Designing a nanobody against a Sphingomonas RelE/ParE family toxin

A phenylalanine on one of the target's helices offers an aromatic ring to a binder, in a site where leucines lie among glutamates. The target is a type II toxin-antitoxin system RelE/ParE family toxin from Sphingomonas, possibly one domain of it, and the binder is a 113-residue nanobody. Every structure and binding effect described here is a computational prediction, not a measurement.

Target sequence: MRAELSAAALRDLEAIERYWVPRDPDLYRDLTRALENTFEFLLDRPSAGSIVEKSSVRKWRIGRTPFLLFYRTKPDLLFVTRIRHQHQNWRRHN

Starting nanobody: QVQLQESGGGLVQAGGSLRLSCAASGNDDLRRFLGWYRQAPGKEREFVAAILRGNILIYADSVKGRFTISRDNAKNTVYLQMNSLKPEDTAVYYCASFAPKYWGQGTQVTVSS

The two are predicted to dock like this:
């Protein structure tokens, strides 16, 4: 099983870098390290993430960081759709 | 601290291939998340591909199916195999680490028609 990041997830990671590296470089470093471990775990257990309200998207907290990984699963692919801070409005209701 | 040295750039005709290499040395933690960016004249530097520990591969949509990133851990080297090259692939290609970001010196790739 392999992993891929969507264009949106790549932009999310780049935006996180731009915002957090000047402000809290240790947080950004922790995120990138935890991403590697998160991918190793989820590739072995792709259904471990919680389903986001009647969707095919799952969410998983990236290690001990405040960031969430949003992803879909396909037979041989873990497809990351977004990477968002847990306190961001990652869900539009209104 | 990490040191990154690119090689393998050059001039190639459209439809041709090149293989870029990035030799990485220094702190092992900083070599875990390596990748490639490129910058064409007058444009911002853009992401191309990355490889994480465990061979997790990430590609920009513009290069998927044409470019392949790989790693040789014994040589601490990351490769970018570029096939079916197009003139719009002309750029300086930079090897990069992530968190903190370090950049190589860059290697020029020129694709002629």
């Amino acid at each position: 099983m392999r992993a891929e990041l969507s264009a949106a997830a790549l932009r999310d990671l780049e935006a996180i870098e731009r915002y957090w590296v000047p402000r809290d470089p240790d947080l950004y470093r922790d995120l990138t390290r935890a991403l590697e471990n998160t991918f190793e775990f989820l590739l072995d257990r792709p259904s471990a993430g919680s389903i986001v309200e009647k969707s095919s998207v799952r969410k998983w907290r990236i290690g001990r960081t405040p960031f969430l990984l949003f992803y879909r699963t396909k037979p041989d692919l873990l497809f990351v759709t977004r990477i968002r801070h847990q306190h961001q409005n990652w869900r539009r209701h209104n | 601290q990490v040191q990154l040295q690119e090689s393998g750039g050059g001039l190639v005709q459209a439809g041709g291939s090149l293989r870029l290499s990035c030799a990485a040395s220094g702190n092992d933690d900083l070599r875990r998340f390596l990748g490639w960016y490129r910058q064409a004249p007058g444009k911002e530097r853009e992401f191309v591909a990355a490889i994480l520990r465990g061979n997790i591969l990430i590609y920009a949509d513009s290069v998927k199916g044409r470019f392949t990133i790989s790693r040789d851990n014994a040589k601490n080297t990351v490769y970018l195999q570029m096939n079916s090259l197009k003139p719009e692939d002309t750029a300086v290609y930079y090897c990069a680490s992530f968190a903190p970001k370090y950049w190589g010196q860059g290697t020029q790739v020129t694709v002629s028609s």

Numbering runs sequentially along each chain and follows no antibody scheme. That phenylalanine is target F39, and at the start the binder's CDR2 covers it with L52 and I56, while I58 rests on target L5. CDR1 reaches target L13, T32, R33 and E36, and CDR3 reaches E17, Y28 and T32. In the framework, F47 lies against target L10 and K64 pairs with target E4. Each variant is made from the running best and compared with it. Substitutions always refer to the binder.

We begin with Y59Q, which replaces a CDR2 tyrosine that has no stable contact with the target. Predicted affinity is essentially unchanged, and the starting design stays. The glutamine only grazes target E4 and L5, while binder I56 picks up target E40 and binder L52 loses F39.

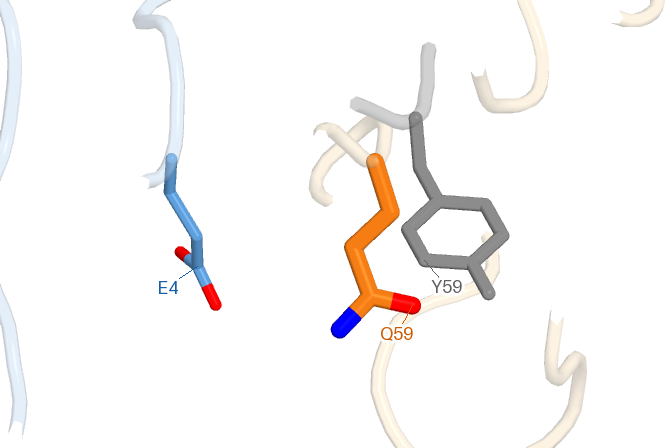
Y59Q near target E4, with the old side chain in gray, the new one in orange and target residues in blue. Here and below, any dashes link polar atoms that lie close in one sampled model; a bond that most other predictions lack is treated as absent in the text.

L52Y changes the CDR2 leucine that sits against target E36 and F39. Predicted affinity decreases. The model cannot place this variant reliably, so we can only infer that a rigid, bulky ring fits poorly against this helix.

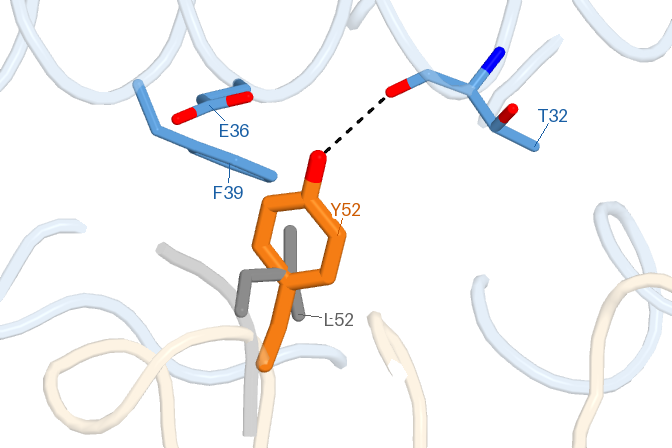
L52Y with target T32, E36 and F39.

D29N and F98Y come together. D29, in CDR1, forms a salt bridge with target R33, and F98, in CDR3, brushes target Y28. The pair is inferior by the score and yields no dependable pose. Asparagine lacks the charge for that bridge, but the added hydroxyl at 98 could also be responsible.

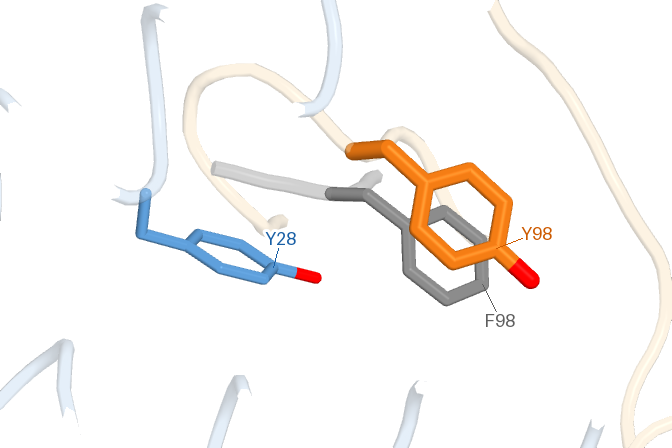
F98Y with target Y28.

Now consider three CDR2 substitutions, L52M, L57R and I58V. L52 contacts target E36 and F39, L57 lightly touches A3 and E4, and I58 rests on L5. Predicted affinity increases greatly, and this variant becomes the running best. M52 lies against target L35, V58 touches both L5 and L10, and the backbone of R57 hydrogen-bonds to the backbone of L5. Binder F33 also gains target L10, and binder I56 gains A3 and E4. CDR2 seems to settle more closely along the target's first strand, though no single substitution can take the credit.

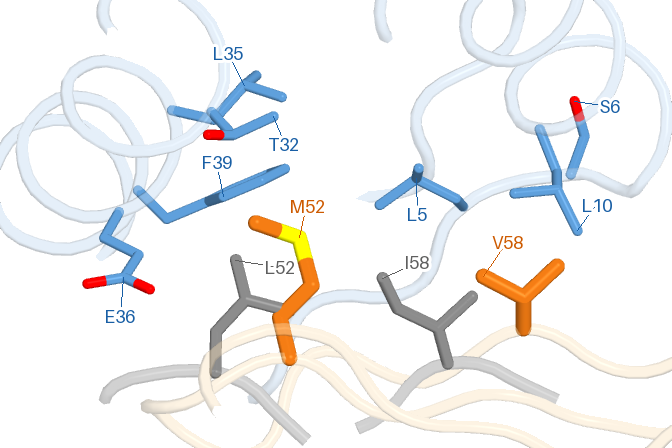
L52M and I58V with target L5, S6, L10, T32, L35, E36 and F39.

R57F replaces the arginine whose backbone bonds to target L5. The modelled interaction gets weaker. Yet F57 keeps that bond, adds another to target A3 and leans on target R2. Binder N55 also bonds to the A3 backbone, while binder I56 loses target E4. These contacts do not explain the decline, although a positive charge may be useful so near E4.

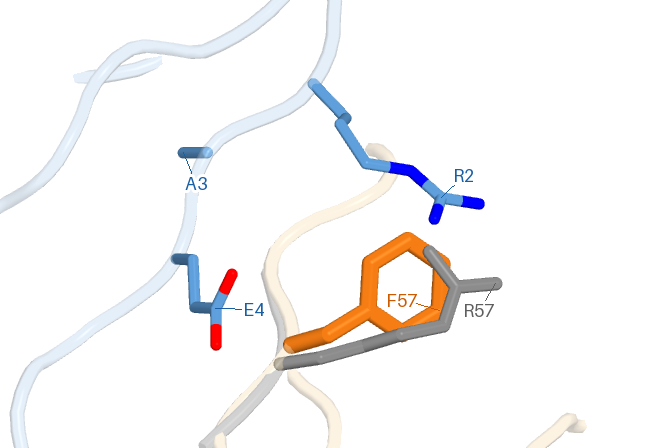
R57F with target R2, A3 and E4.

R57N and V58P alter both the residue bonded to the target L5 backbone and the valine touching L5 and L10. By the model, this variant is much less likely to bind, and its position on the target is uncertain. Proline restricts the backbone and has no amide hydrogen, so it plausibly disrupts the strand pairing. The loss of the arginine may contribute too.

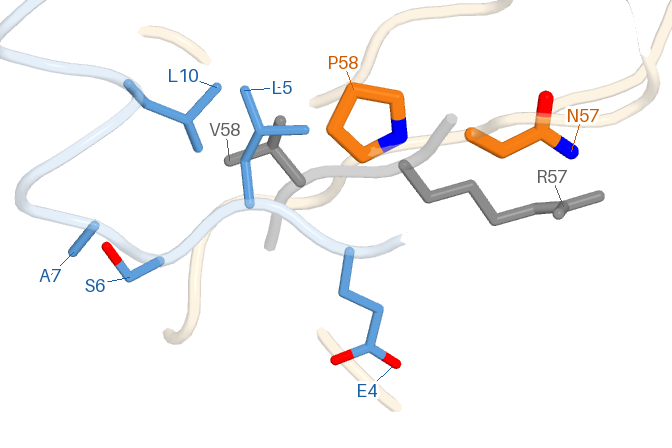
R57N and V58P with target E4, L5, S6, A7 and L10.

F33L and V58K change two residues that share target L10, with V58 also touching L5. Predicted affinity is far lower, and no trustworthy pose emerges. Burying a lysine among leucines would be costly, and shrinking F33 could leave a gap, but the two effects cannot be separated.

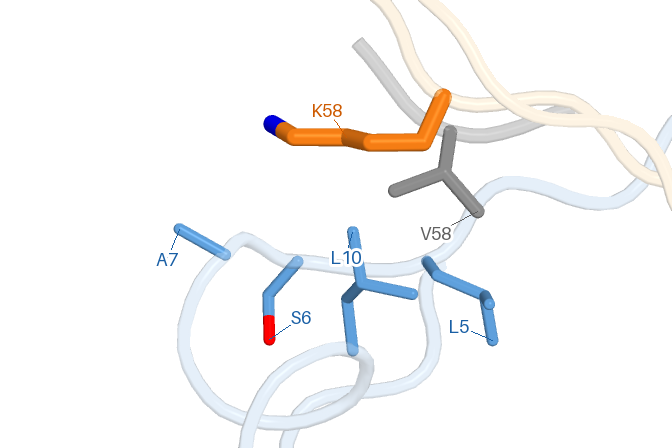
V58K with target L5, S6, A7 and L10.

M52I exchanges the methionine lying against target L35 for a branched side chain. The variant is markedly inferior by the score. I52 contacts target E36 and F39, as the original leucine did. Meanwhile binder F33 loses target L10, I56 loses E4, and R57 loses its backbone bond to L5. This single substitution suggests that the flexible, unbranched methionine lets its neighbors seat themselves in a way that isoleucine does not.

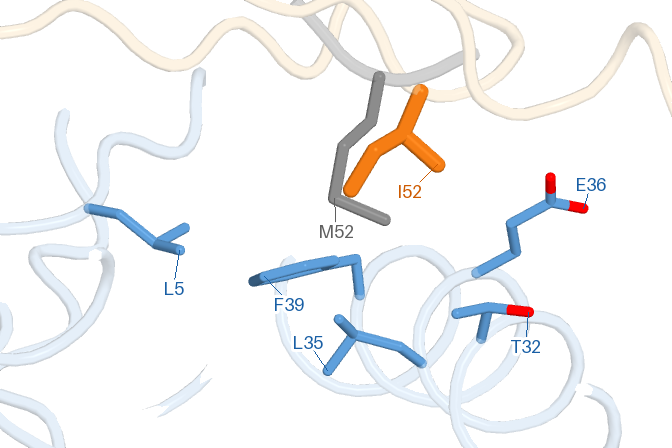
M52I with target L5, T32, L35, E36 and F39.

R32L, Y59K and K101G span all three CDRs. R32 lies against target E36 and forms a salt bridge with it, and Y59 skims E4 and A7. K101 has a salt bridge to E14 and a hydrogen bond involving the backbone with E17. The modelled interaction gets much weaker. The binder shifts, L32 meets target T32, and neither K59 nor G101 holds a contact. Binder K64 also loses its bridge to target E4. Giving up several charge pairs on an acidic surface is a likely cause.

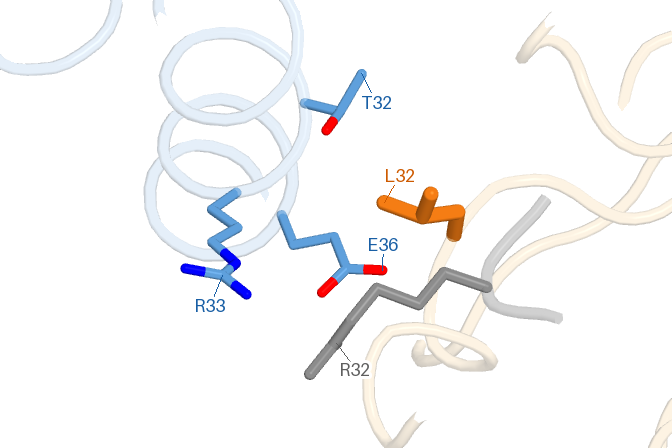
R32L with target T32, R33 and E36.

Next, F33W accompanies I56V. F33 touches target L10, and I56 spans A3, E4, L5 and F39. Predicted affinity decreases. W33 lies on target L13 and L35, and V56 retains only A3 and F39. Binder M52 gains target E36 and K101 gains a bridge to E17. However, binder V58 loses L10, R57 loses its backbone bond, and Y37 loses a hydrogen bond to target E14. The larger ring may push CDR2 away from the strand.

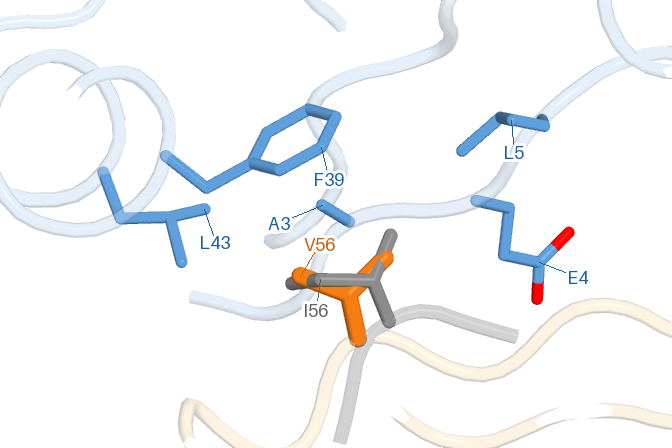
I56V, made alongside F33W, with target A3, E4, L5, F39 and L43.

I56V alone trims one carbon from the isoleucine on target A3, E4, L5 and F39. The score is about level, so the running best stays. Valine keeps all four contacts, which points to the tryptophan as the likelier cause of the preceding decline.

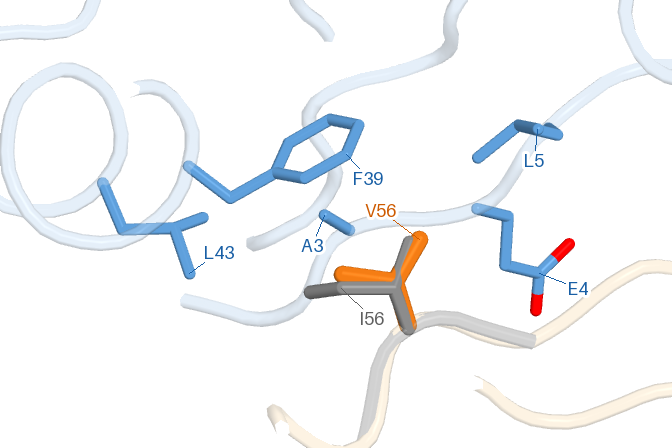
I56V with target A3, E4, L5, F39 and L43.

F98M replaces the CDR3 ring that now rests on target L10. Predicted affinity hardly moves, and the substitution is not kept. Methionine reaches the same leucine, although binder M52 loses target L35. An aromatic ring appears unnecessary at 98.

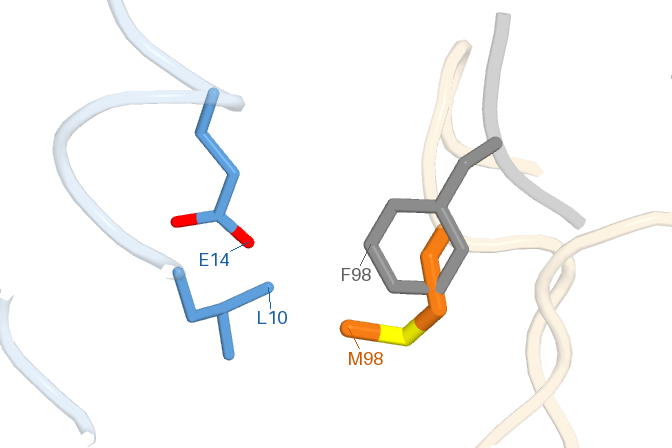
F98M with target L10 and E14.

D29Y and A99V enlarge the aspartate paired with target R33 and the CDR3 alanine against target Y28. The model rates this variant far less likely to bind and finds no convincing pose. A lost charge pair or crowding at either position could account for it.

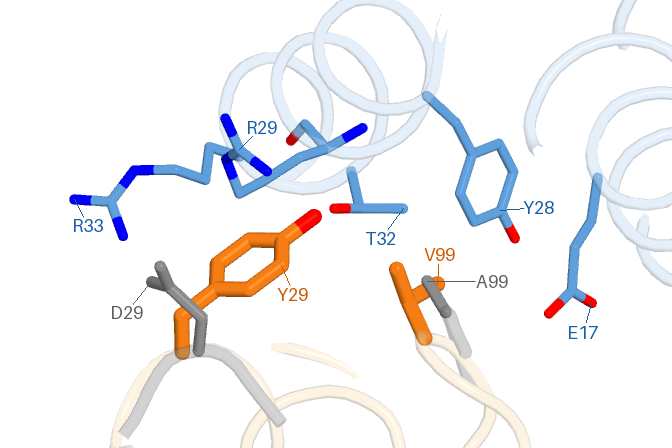
D29Y and A99V on superimposed designs, with target E17, Y28, R29, T32 and R33.

R32K and F98R change the arginine that lies against and bridges to target E36, and the phenylalanine on target L10. Predicted affinity is higher, making this the running best. R98 lies along target E14 and forms salt bridges with both E14 and E17, while K32 has no lasting contact. Binder M52 moves from target L35 to L5, and the bonds from binder D29 to R33 and Y37 to E14 disappear. Arginine suits two glutamates a helical turn apart, so F98R is the likelier source of the gain, although it is not tested alone.

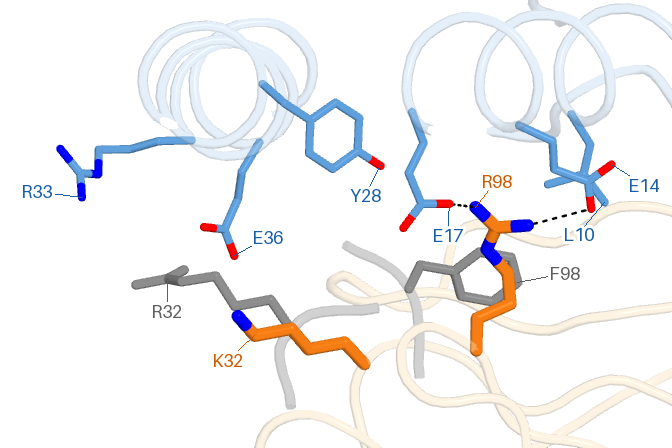
R32K and F98R with target L10, E14, E17, Y28, R33 and E36.

P100K replaces a CDR3 proline that makes no regular contact with the target. The modelled interaction gets stronger, and the lysine is carried forward. K100 makes no regular contact either, and binder R98 lets go of target E14, so the contacts leave the gain unexplained. Extra positive charge near an acidic helix, or a freer loop, might help.

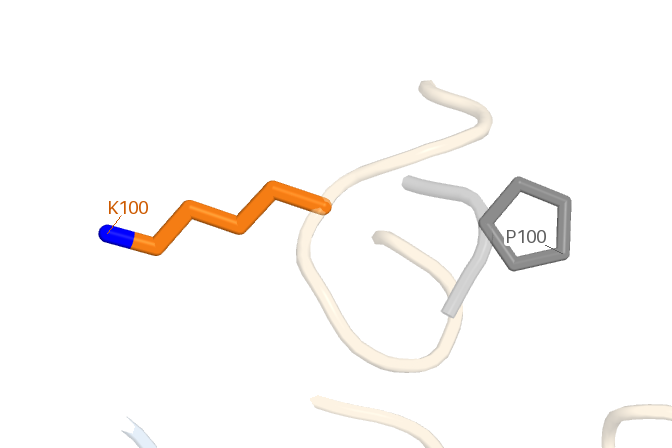
P100K on superimposed designs, with no target residue close enough to draw.

K101Y changes the adjacent lysine, which by now has no persistent target contact. Predicted affinity is lower. The tyrosine finds no partner, and the only addition is between binder I56 and target L5. Again the contacts give no explanation, but the result fits a preference for positive charge in CDR3.

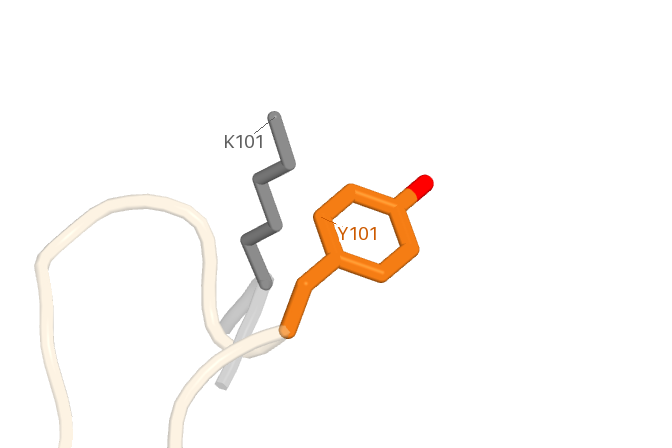
K101Y, with no target residue close enough to draw.

N55L, R57G and Y59L all lie along the target's first strand. N55 grazes target A3, R57 bonds to the L5 backbone, and Y59 now rests on E4. Predicted affinity decreases sharply, and the model settles on no reliable pose. Glycine may loosen the paired backbone, and it also removes a charge, but either leucine could share the blame.

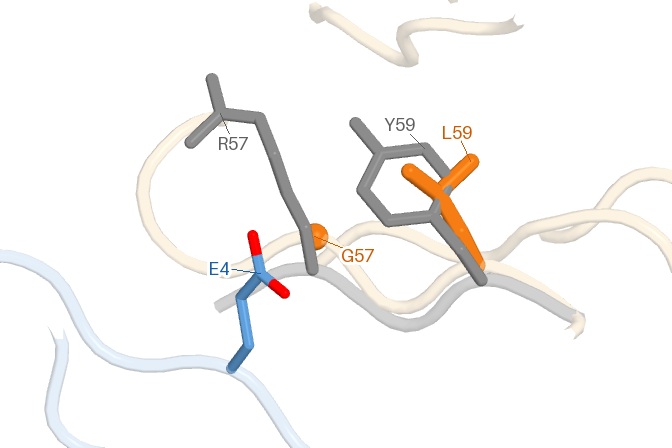
R57G and Y59L on superimposed designs, with target E4.

I56V returns in the present background, where the isoleucine touches target A3, E4 and F39. The variant scores about the same and is not adopted. Valine preserves all three contacts, so the extra carbon again seems to matter little.

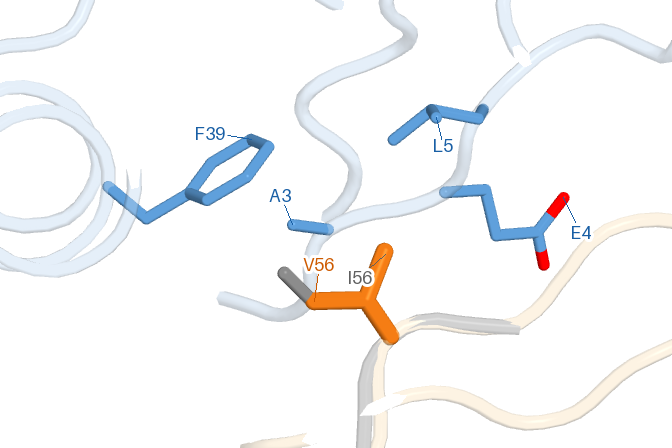
I56V with target A3, E4, L5 and F39.

A99L enlarges the alanine that now only skims target E17. By the model, binding is about as likely as before, and alanine stays. Leucine reaches target E14 and E17, but a nonpolar side chain probably gains little from touching glutamates.

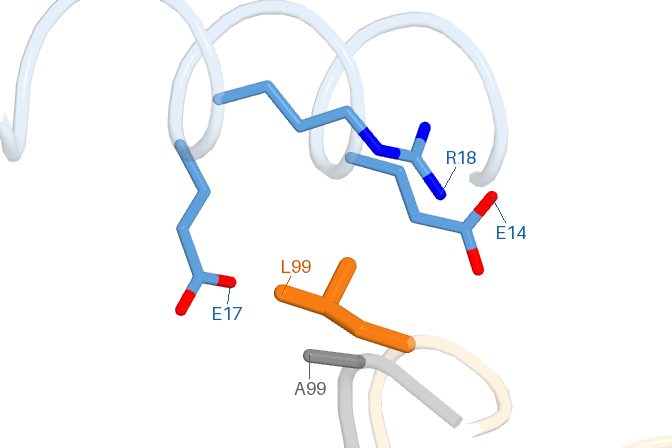
A99L with target E14, E17 and R18.

The best design overall is therefore the one that adds P100K to L52M, L57R, I58V, R32K and F98R. Its predicted affinity is far higher than that of the start, and its interface is modelled with confidence.

Final nanobody: QVQLQESGGGLVQAGGSLRLSCAASGNDDLRKFLGWYRQAPGKEREFVAAIMRGNIRVYADSVKGRFTISRDNAKNTVYLQMNSLKPEDTAVYYCASRAKKYWGQGTQVTVSS

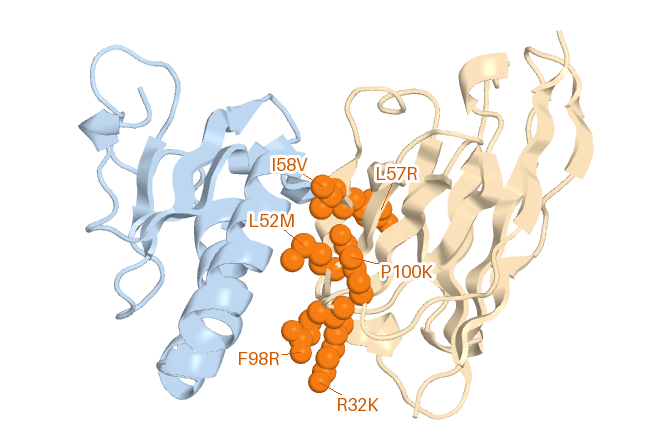
The final complex, with the target in pale blue, the binder in pale orange and side chains that differ from the start as orange spheres.

For this target, the predictions favor a nonpolar core around target L5 and L10, formed by binder F33, F47, M52 and V58. Position 52 does best with flexible methionine, and isoleucine or valine serves equally at 56, against target A3, E4 and F39. Beside this core, the model favors a CDR2 backbone paired with target L5, with arginine at 57 and Y59 resting on target E4.

Around the edge, the predictions favor positive side chains facing the target's glutamates: binder K64 with E4, R53 with E36 and R98 with E17. Lysines at 100 and 101 are also preferred, even without direct contacts. The single substitutions argue against tyrosine or isoleucine at 52, phenylalanine at 57 and tyrosine at 101. With less certainty, because they come in combinations, the model also disfavors resizing F33, putting proline or lysine at 58, and putting glycine or asparagine at 57.